Client: The target is a DUF4304 domain-containing protein from Mucilaginibacter.

Target sequence: MLTAKEKQNTFIKTYFKPILKQHGYLTNGQTWWKSRDELVTFINLQNFSWNTKNDVHFCFNIAIALNPNVKNHSKPSFFDSSIQLREKSFLTEIRKSQFHRNKTGYHILPSTPLEDFINEMRTDFEQHVLPTLEQLDTSSKCVTFFEGLDFWGDRFKNAVREAGLM

Starting binder sequence: MISKEVEKIAEQIYAEADKQLEKLKANGELNESNLNKVLAKGQQIIFELLADHDEYEDEVIEAFYDYLKKRVDELKQ

Predicted starting complex, target first:
């Protein structure tokens, strides 16, 4: 029987890394990044510090760095980002209500059926997160998309202006 | 009450941020890149500590950012 951590590792190896590679992302540890003409998109898997081998909680940090702010183009840093959100910002309320595990992130136990977990991730990422990030390929589109966010809307727009991309 | 628990979480994050900002100032490293790192790490701690109460995430993040801005302004005086 696989531990929760072993199930998470299998999910990453057999599903998550391959699908991100298929979408053009490069890997740096638990961070994946994709460079575009004006920006770099990041996806970071954050394990929670109180996890055990048999109780694994995690979420995804999704961030955008504007290219003028990127210090190293061959290995961009997540910390050059001007906006950082959780994966839930890209999911629907209906989707979240179907999977109570998604209220703050993802949860794997040894009893979690791995194929069912991978199917949930396929829905969340291939139907929602990844298509949305693919469309957010210019700073202008990002400003428009984030405009509805109370805190991040104005902050990101100002960062785009300061970077000379408006 | 949830707001008391959230306030304790915020105080914990503020204390850690203050340690990092004081260290950065002492080393002459109080720049935008390092401030973004402090913000990003604080947000990750917020996500973890509010795992069961994520309806407060935006409020706590905004307060944390306001706190950072205030502290940086004070450290530059």
């Amino acid at each position: 029987m696989l531990t929760a951590k072993e199930k998470q590792n299998t999910f990453i190896k057999t599903y998550f890394k391959p699908i991100l590679k298929q979408h053009g992302y490069l890997t740096n540890g638990q961070t994946w990044w994709k460079s575009r003409d004006e920006l770099v998109t990041f996806i970071n898997l954050q394990n929670f510090s109180w996890n055990t081998k048999n109780d694994v909680h995690f979420c995804f940090n999704i961030a955008i760095a504007l290219n003028p702010n990127v210090k190293n183009h061959s290995k961009p840093s997540f910390f050059d980002s001007s906006i950082q959100l959780r994966e839930k910002s890209f999911l629907t309320e209906i989707r979240k209500s179907q999977f109570h595990r998604n209220k703050t992130g993802y949860h794997i136990l040894p009893s979690t059926p791995l194929e069912d977990f991978i199917n949930e991730m396929r829905t969340d990422f291939e139907q929602h997160v990844l298509p949305t990030l693919e469309q957010l390929d210019t700073s202008s589109k990002c400003v428009t998309f984030f405009e509805g966010l109370d805190f991040w809307g104005d902050r990101f727009k100002n960062a785009v202006r300061e970077a000379g991309l408006m | 009450m949830i707001s008391k628990e959230v306030e304790k979480i915020a105080e914990q994050i503020y204390a850690e941020a203050d340690k990092q900002l004081e260290k950065l100032k002492a080393n002459g490293e109080l720049n935008e890149s390092n401030l973004n790192k402090v913000l990003a790490k604080g947000q990750q701690i917020i996500f973890e500590l509010l795992a069961d109460h994520d309806e407060y995430e935006d409020e706590v993040i905004e307060a944390f950012y306001d706190y950072l801005k205030k502290r940086v302004d004070e450290l530059k005086q």

Consultant: The structures and binding effects here are computed rather than measured, so they may be mistaken.

Client: Does changing the binder's K to W at position 41, with Y to F at position 65, compromise binding?

Consultant: Yes, it is predicted to. The binder's K41 rests against target F79, whereas W41 finds no steady partner. Binder Y65 lies against target F151 and hydrogen-bonds to R155; F65, lacking the hydroxyl, sits by F78, F79, S81 and Q84 in a different pose. Either substitution could be responsible, and neither is kept.

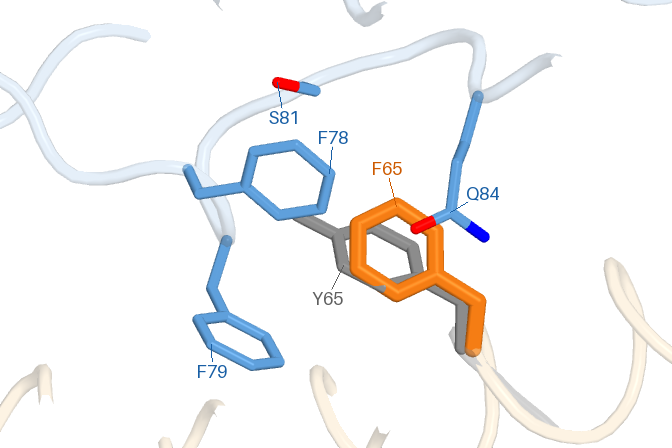
Y to F at position 65 near target F78, F79, S81 and Q84, with the old binder overlaid on the new pose (old side chain gray, new orange, target blue). Throughout, dashed lines are the polar contacts of just the one model drawn; the text counts only contacts that most of the models share.

Client: Does A to M at position 40, with D to E at position 58, strengthen the binder's hold?

Consultant: Yes, the predicted hold is stronger. In the binder's second helix, A40 reaches only target F79, while the longer M40 also covers S81, S82, I83, Q84 and W152 and makes a backbone hydrogen bond to Q84. Binder E58 comes near the like-charged target D150. The added packing is the likelier benefit, though the pair is never separated. This candidate becomes the best design so far.

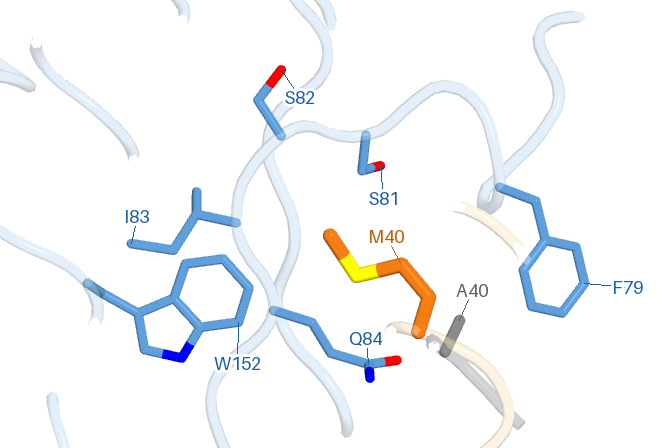
A to M at position 40, with target F79, S81, Q84 and W152.

Client: Might the candidate with S to Q at position 33 bind more poorly?

Consultant: Yes, far poorer binding is expected. Binder S33 only grazes target K71, and Q33 has no lasting contact. Elsewhere, binder F47 leaves target N61 and binder Y65 loses its hydrogen bond to target R155. The local contacts don't explain so large a drop.

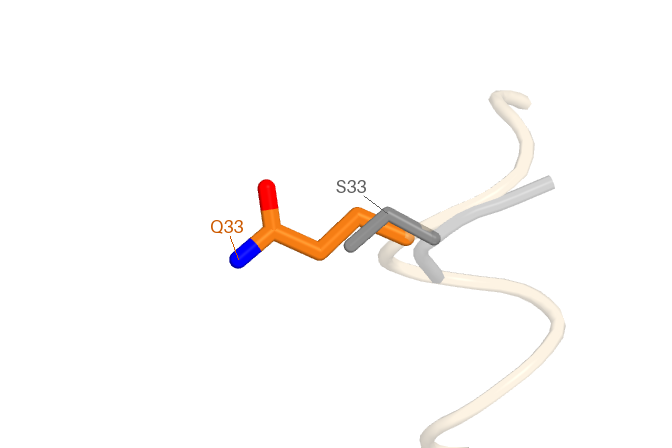
S to Q at position 33, with the old binder overlaid on the new pose and no target residue near enough to draw.

Client: Is the candidate with F to M at position 47 and Y to F at position 65 a poorer binder?

Consultant: Yes, much poorer in the prediction, with no reliable placement on the target. It gives up the binder's F47 ring, which lies against target N61, L85 and R86, and the hydroxyl that bonds to target R155. I can't apportion the blame.

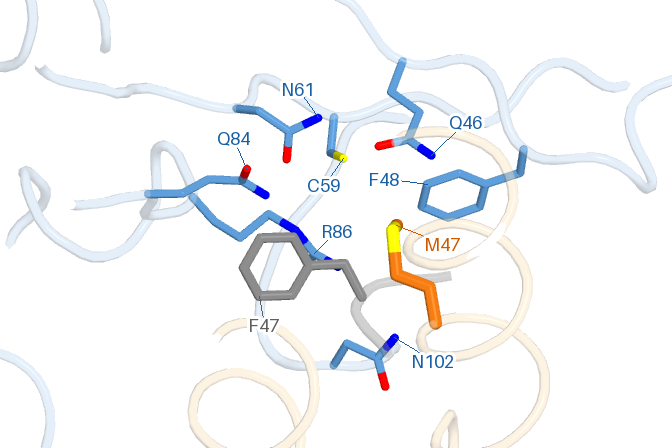
F to M at position 47, with target N61, Q84 and R86.

Client: What would you expect from F to N at position 47 alone?

Consultant: Expect much weaker binding. The binder's N47 hydrogen-bonds to target Q46 and N61 but no longer reaches L85 or R86. The pose shifts, and binder K37 and M40 come off target F79. The new polar bonds apparently don't make up for the lost packing.

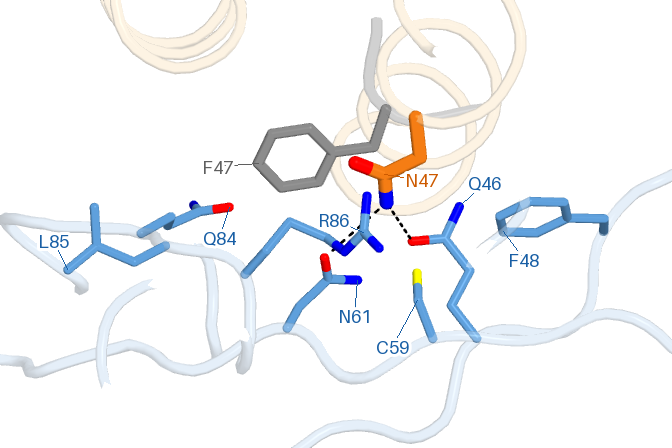
F to N at position 47, with target Q46, N61, L85 and R86.

Client: Is E to D at position 48 deleterious?

Consultant: No, it is predicted to be neutral. Binder E48 lies along the target's loop of F48, S49 and W50, hydrogen-bonding to both the side chain and backbone of S49. The shorter D48 keeps those bonds and trades packing on W50 for a backbone hydrogen bond. With no clear gain, E48 stays.

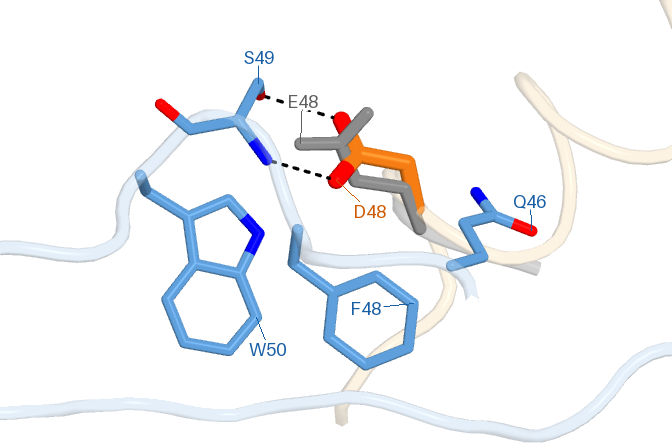
E to D at position 48, with target F48, S49 and W50.

Client: Does I to F at position 61, with Y to D at position 65, compromise binding relative to the best design so far?

Consultant: No, it matches it in the prediction. In the binder's third helix, F61 keeps the contact I61 makes with target F151 and adds W152. Binder D65 still touches F151 and replaces the tyrosine's hydrogen bond to R155 with a salt bridge. The same partners remain engaged, which may explain the tie. Neither substitution is carried forward.

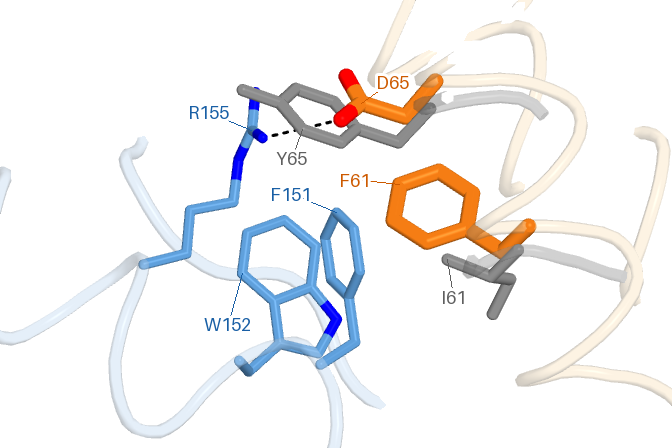
I to F at position 61 and Y to D at position 65, with target F151, W152 and R155.

Client: Does E to R at position 48 strengthen binding?

Consultant: No, predicted binding gets far weaker. Binder R48 touches target S49 but loses the hydrogen bonds to it, along with the packing on F48 and W50. The loop seems to need an acceptor here, and arginine's side chain is a donor.

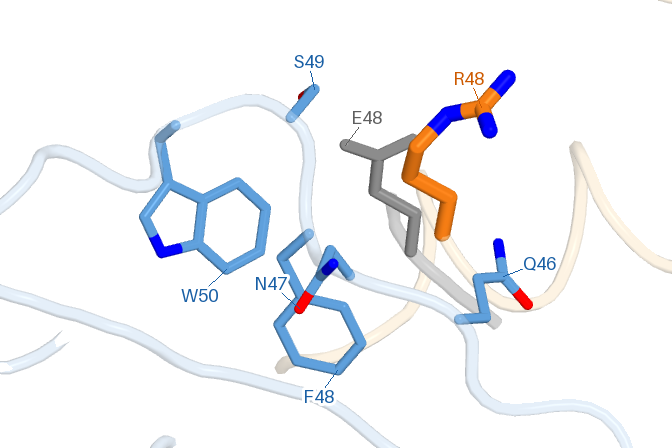
E to R at position 48, with target F48, S49 and W50.

Client: Might Q to E at position 44 be expected to bind more poorly?

Consultant: Yes, far more poorly, and the modelled binder finds no dependable pose. Binder Q44 sits against target N61 and hydrogen-bonds to Q84. Glutamate has nearly the same shape, so I suspect the cost is burying a negative charge.

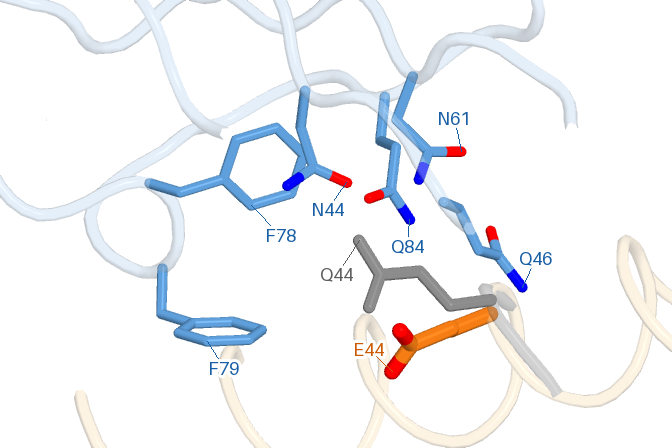
Q to E at position 44, overlaid on the earlier design's pose, with target Q46, N61 and Q84.

Client: Is the candidate with D to E at position 52 a poorer binder?

Consultant: No, it is predicted to be equivalent. This binder loop residue brushes target T104 as aspartate and K103 as glutamate. Such marginal contacts probably matter little, and D52 stays.

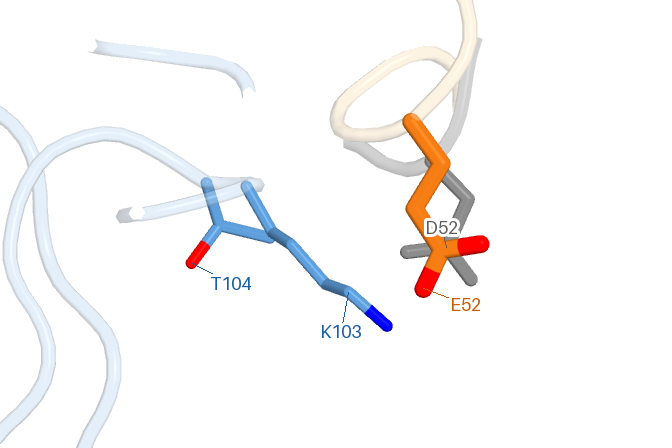
D to E at position 52, with target K103 and T104.

Client: What would you expect from F to H at position 47?

Consultant: Expect weaker binding, though the drop is smaller than with asparagine. Binder H47 keeps target R86, touches F48 and C59 and hydrogen-bonds to N61, but loses L85. Again the pose shifts, and binder K37 and M40 leave target F79. The smaller, more polar ring seems only a partial stand-in.

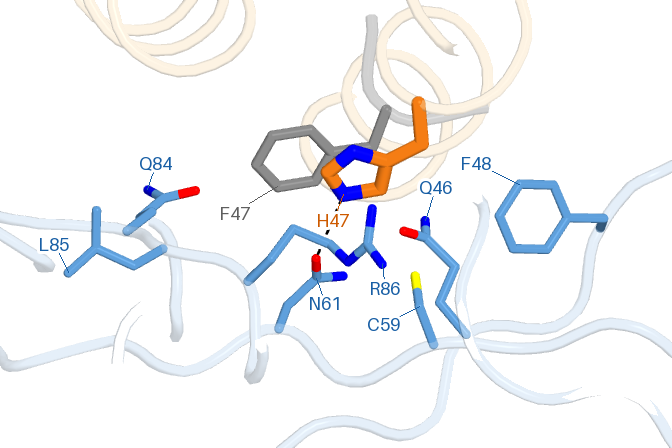
F to H at position 47, with target C59, N61, L85 and R86.

Client: Is M to F at position 40 deleterious?

Consultant: Yes, strongly so in the prediction. Binder F40 abandons the methionine's patch around target F79, Q84 and W152 and settles against N44 and F78. As the pose shifts, binder Q43 loses its hydrogen bond to the backbone of target Q84. A rigid ring probably can't fit where the flexible chain does.

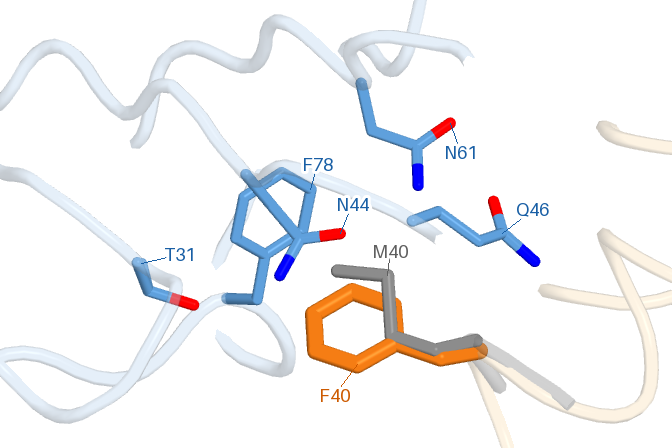
M to F at position 40, with the old binder overlaid on the new pose and target N44, Q46 and F78.

Client: Does Q to M at position 44 compromise binding?

Consultant: No, it's a predicted improvement. Binder M44 gives up the hydrogen bond to target Q84 but keeps its backbone bond to Q46, and its packing extends from N61 and Q84 to Q46, F78 and F79. An uncharged, hydrophobic chain plausibly suits those aromatic rings. This is now the best design so far.

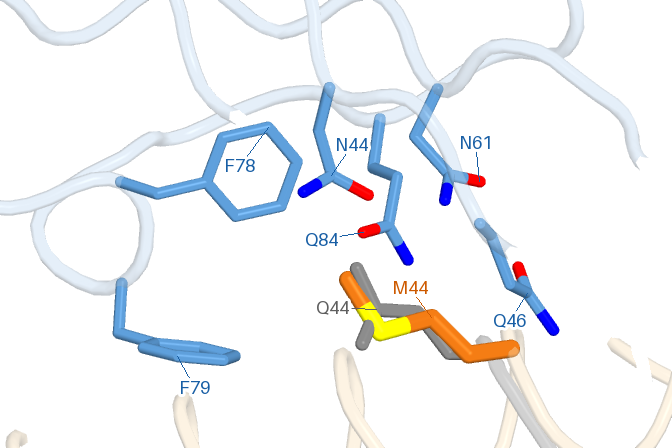
Q to M at position 44, with target Q46, N61, F78, F79 and Q84.

Client: Does E to I at position 48 strengthen the hold on the target?

Consultant: No, the modelled hold gets weaker. Binder I48 lies against target Q46, F48 and W50, but its side chain cannot hydrogen-bond to S49. As with arginine, losing those bonds is the likely cost, and hydrophobic contact doesn't repay it.

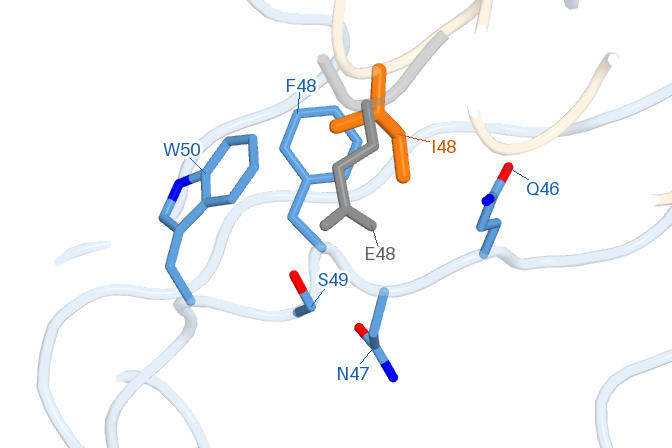
E to I at position 48, with target Q46, F48, S49 and W50.

Client: Might F to Q at position 47, with D to E at position 52, bind more poorly?

Consultant: No, predicted binding is similar. Binder Q47 loses target C59 and L85 but hydrogen-bonds to Q46 and N61 while still reaching R86, and binder E52 now leans on target K103. Glutamine's length may help where asparagine falls short, but the second substitution and the presence of M44 cloud that comparison. Neither substitution is kept.

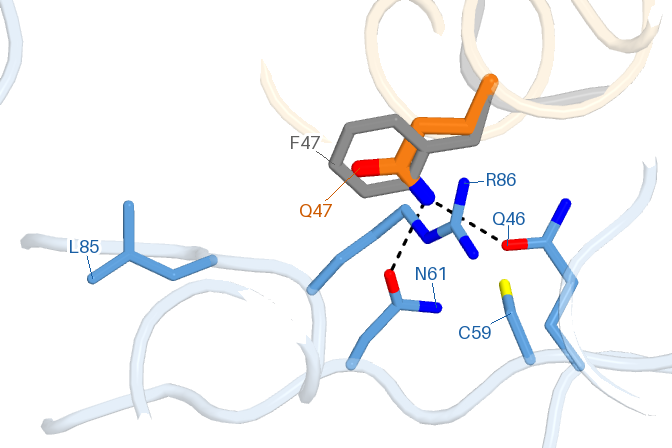
F to Q at position 47, with target Q46, N61 and R86.

Client: Is the candidate with K to E at position 69 a poorer binder?

Consultant: No, it is predicted to be a better one. Binder K69, in the third helix, has no steady partner, whereas E69 forms a salt bridge with target R155. That pairing appears to outweigh the contacts binder N36 and L39 lose with the same arginine. This becomes the best design so far.

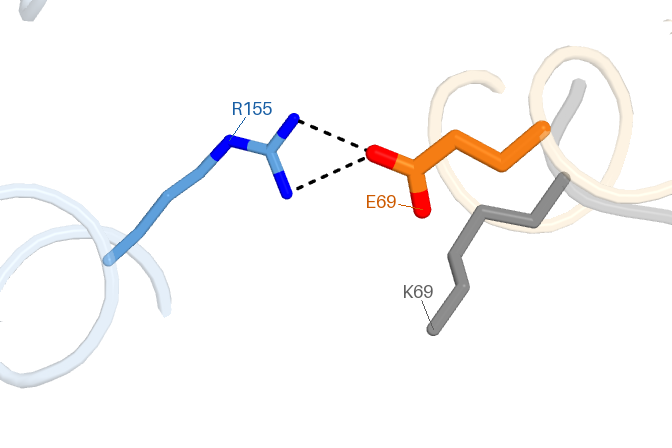
K to E at position 69, with target R155.

Client: What would you expect from E to D at position 48 on this design?

Consultant: Expect roughly unchanged binding. Binder D48 again preserves the hydrogen bonds to target S49 and adds bonds to W50, so either acid seems to serve. E48 is retained.

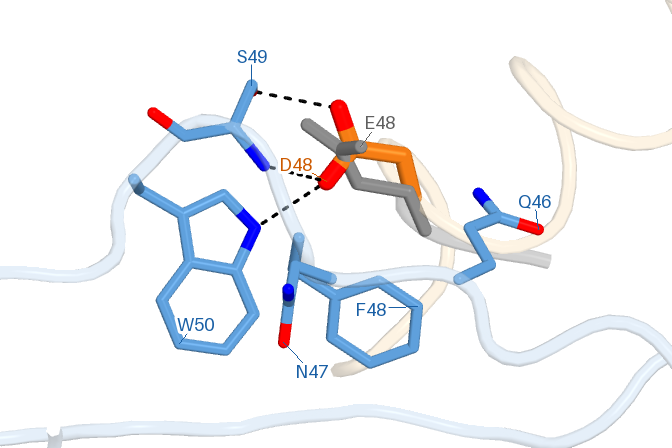
E to D at position 48, with target F48, S49 and W50.

Client: Which design is best overall?

Consultant: The one carrying A to M at position 40, D to E at position 58, Q to M at position 44 and K to E at position 69. It is predicted to bind far better than the starting design, with a confidently modelled interface.

Final sequence: MISKEVEKIAEQIYAEADKQLEKLKANGELNESNLNKVLMKGQMIIFELLADHDEYEEEVIEAFYDYLEKRVDELKQ

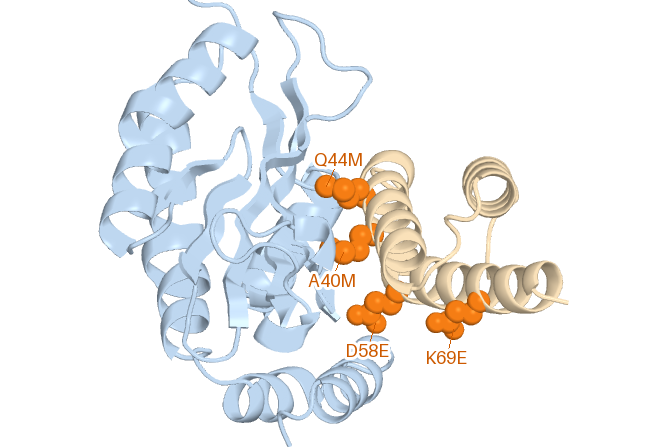
The final complex, with the target pale blue, the binder pale orange and side chains that differ from the start as orange spheres.

Client: What does this target want from a binder?

Consultant: The predictions favor flexible, hydrophobic methionines at binder positions 40 and 44, covering the target's surface around F78, F79, Q84 and N61. At binder position 47 they favor phenylalanine against target L85 and R86, with glutamine a possible alternative. Position 48 needs an acid to accept hydrogen bonds from target S49.

Along the binder's third helix, the favored design sets I61 and Y65 against target F151 and pairs acids with the target's positive residues: D54 with K88, E57 with R86 and K88, and E69 with R155.

The predictions disfavor phenylalanine at binder position 40, glutamate at 44, asparagine or histidine at 47, arginine or isoleucine at 48 and, for unclear reasons, glutamine at 33. Phenylalanine at 65 is also suspect, though it appears only alongside other substitutions.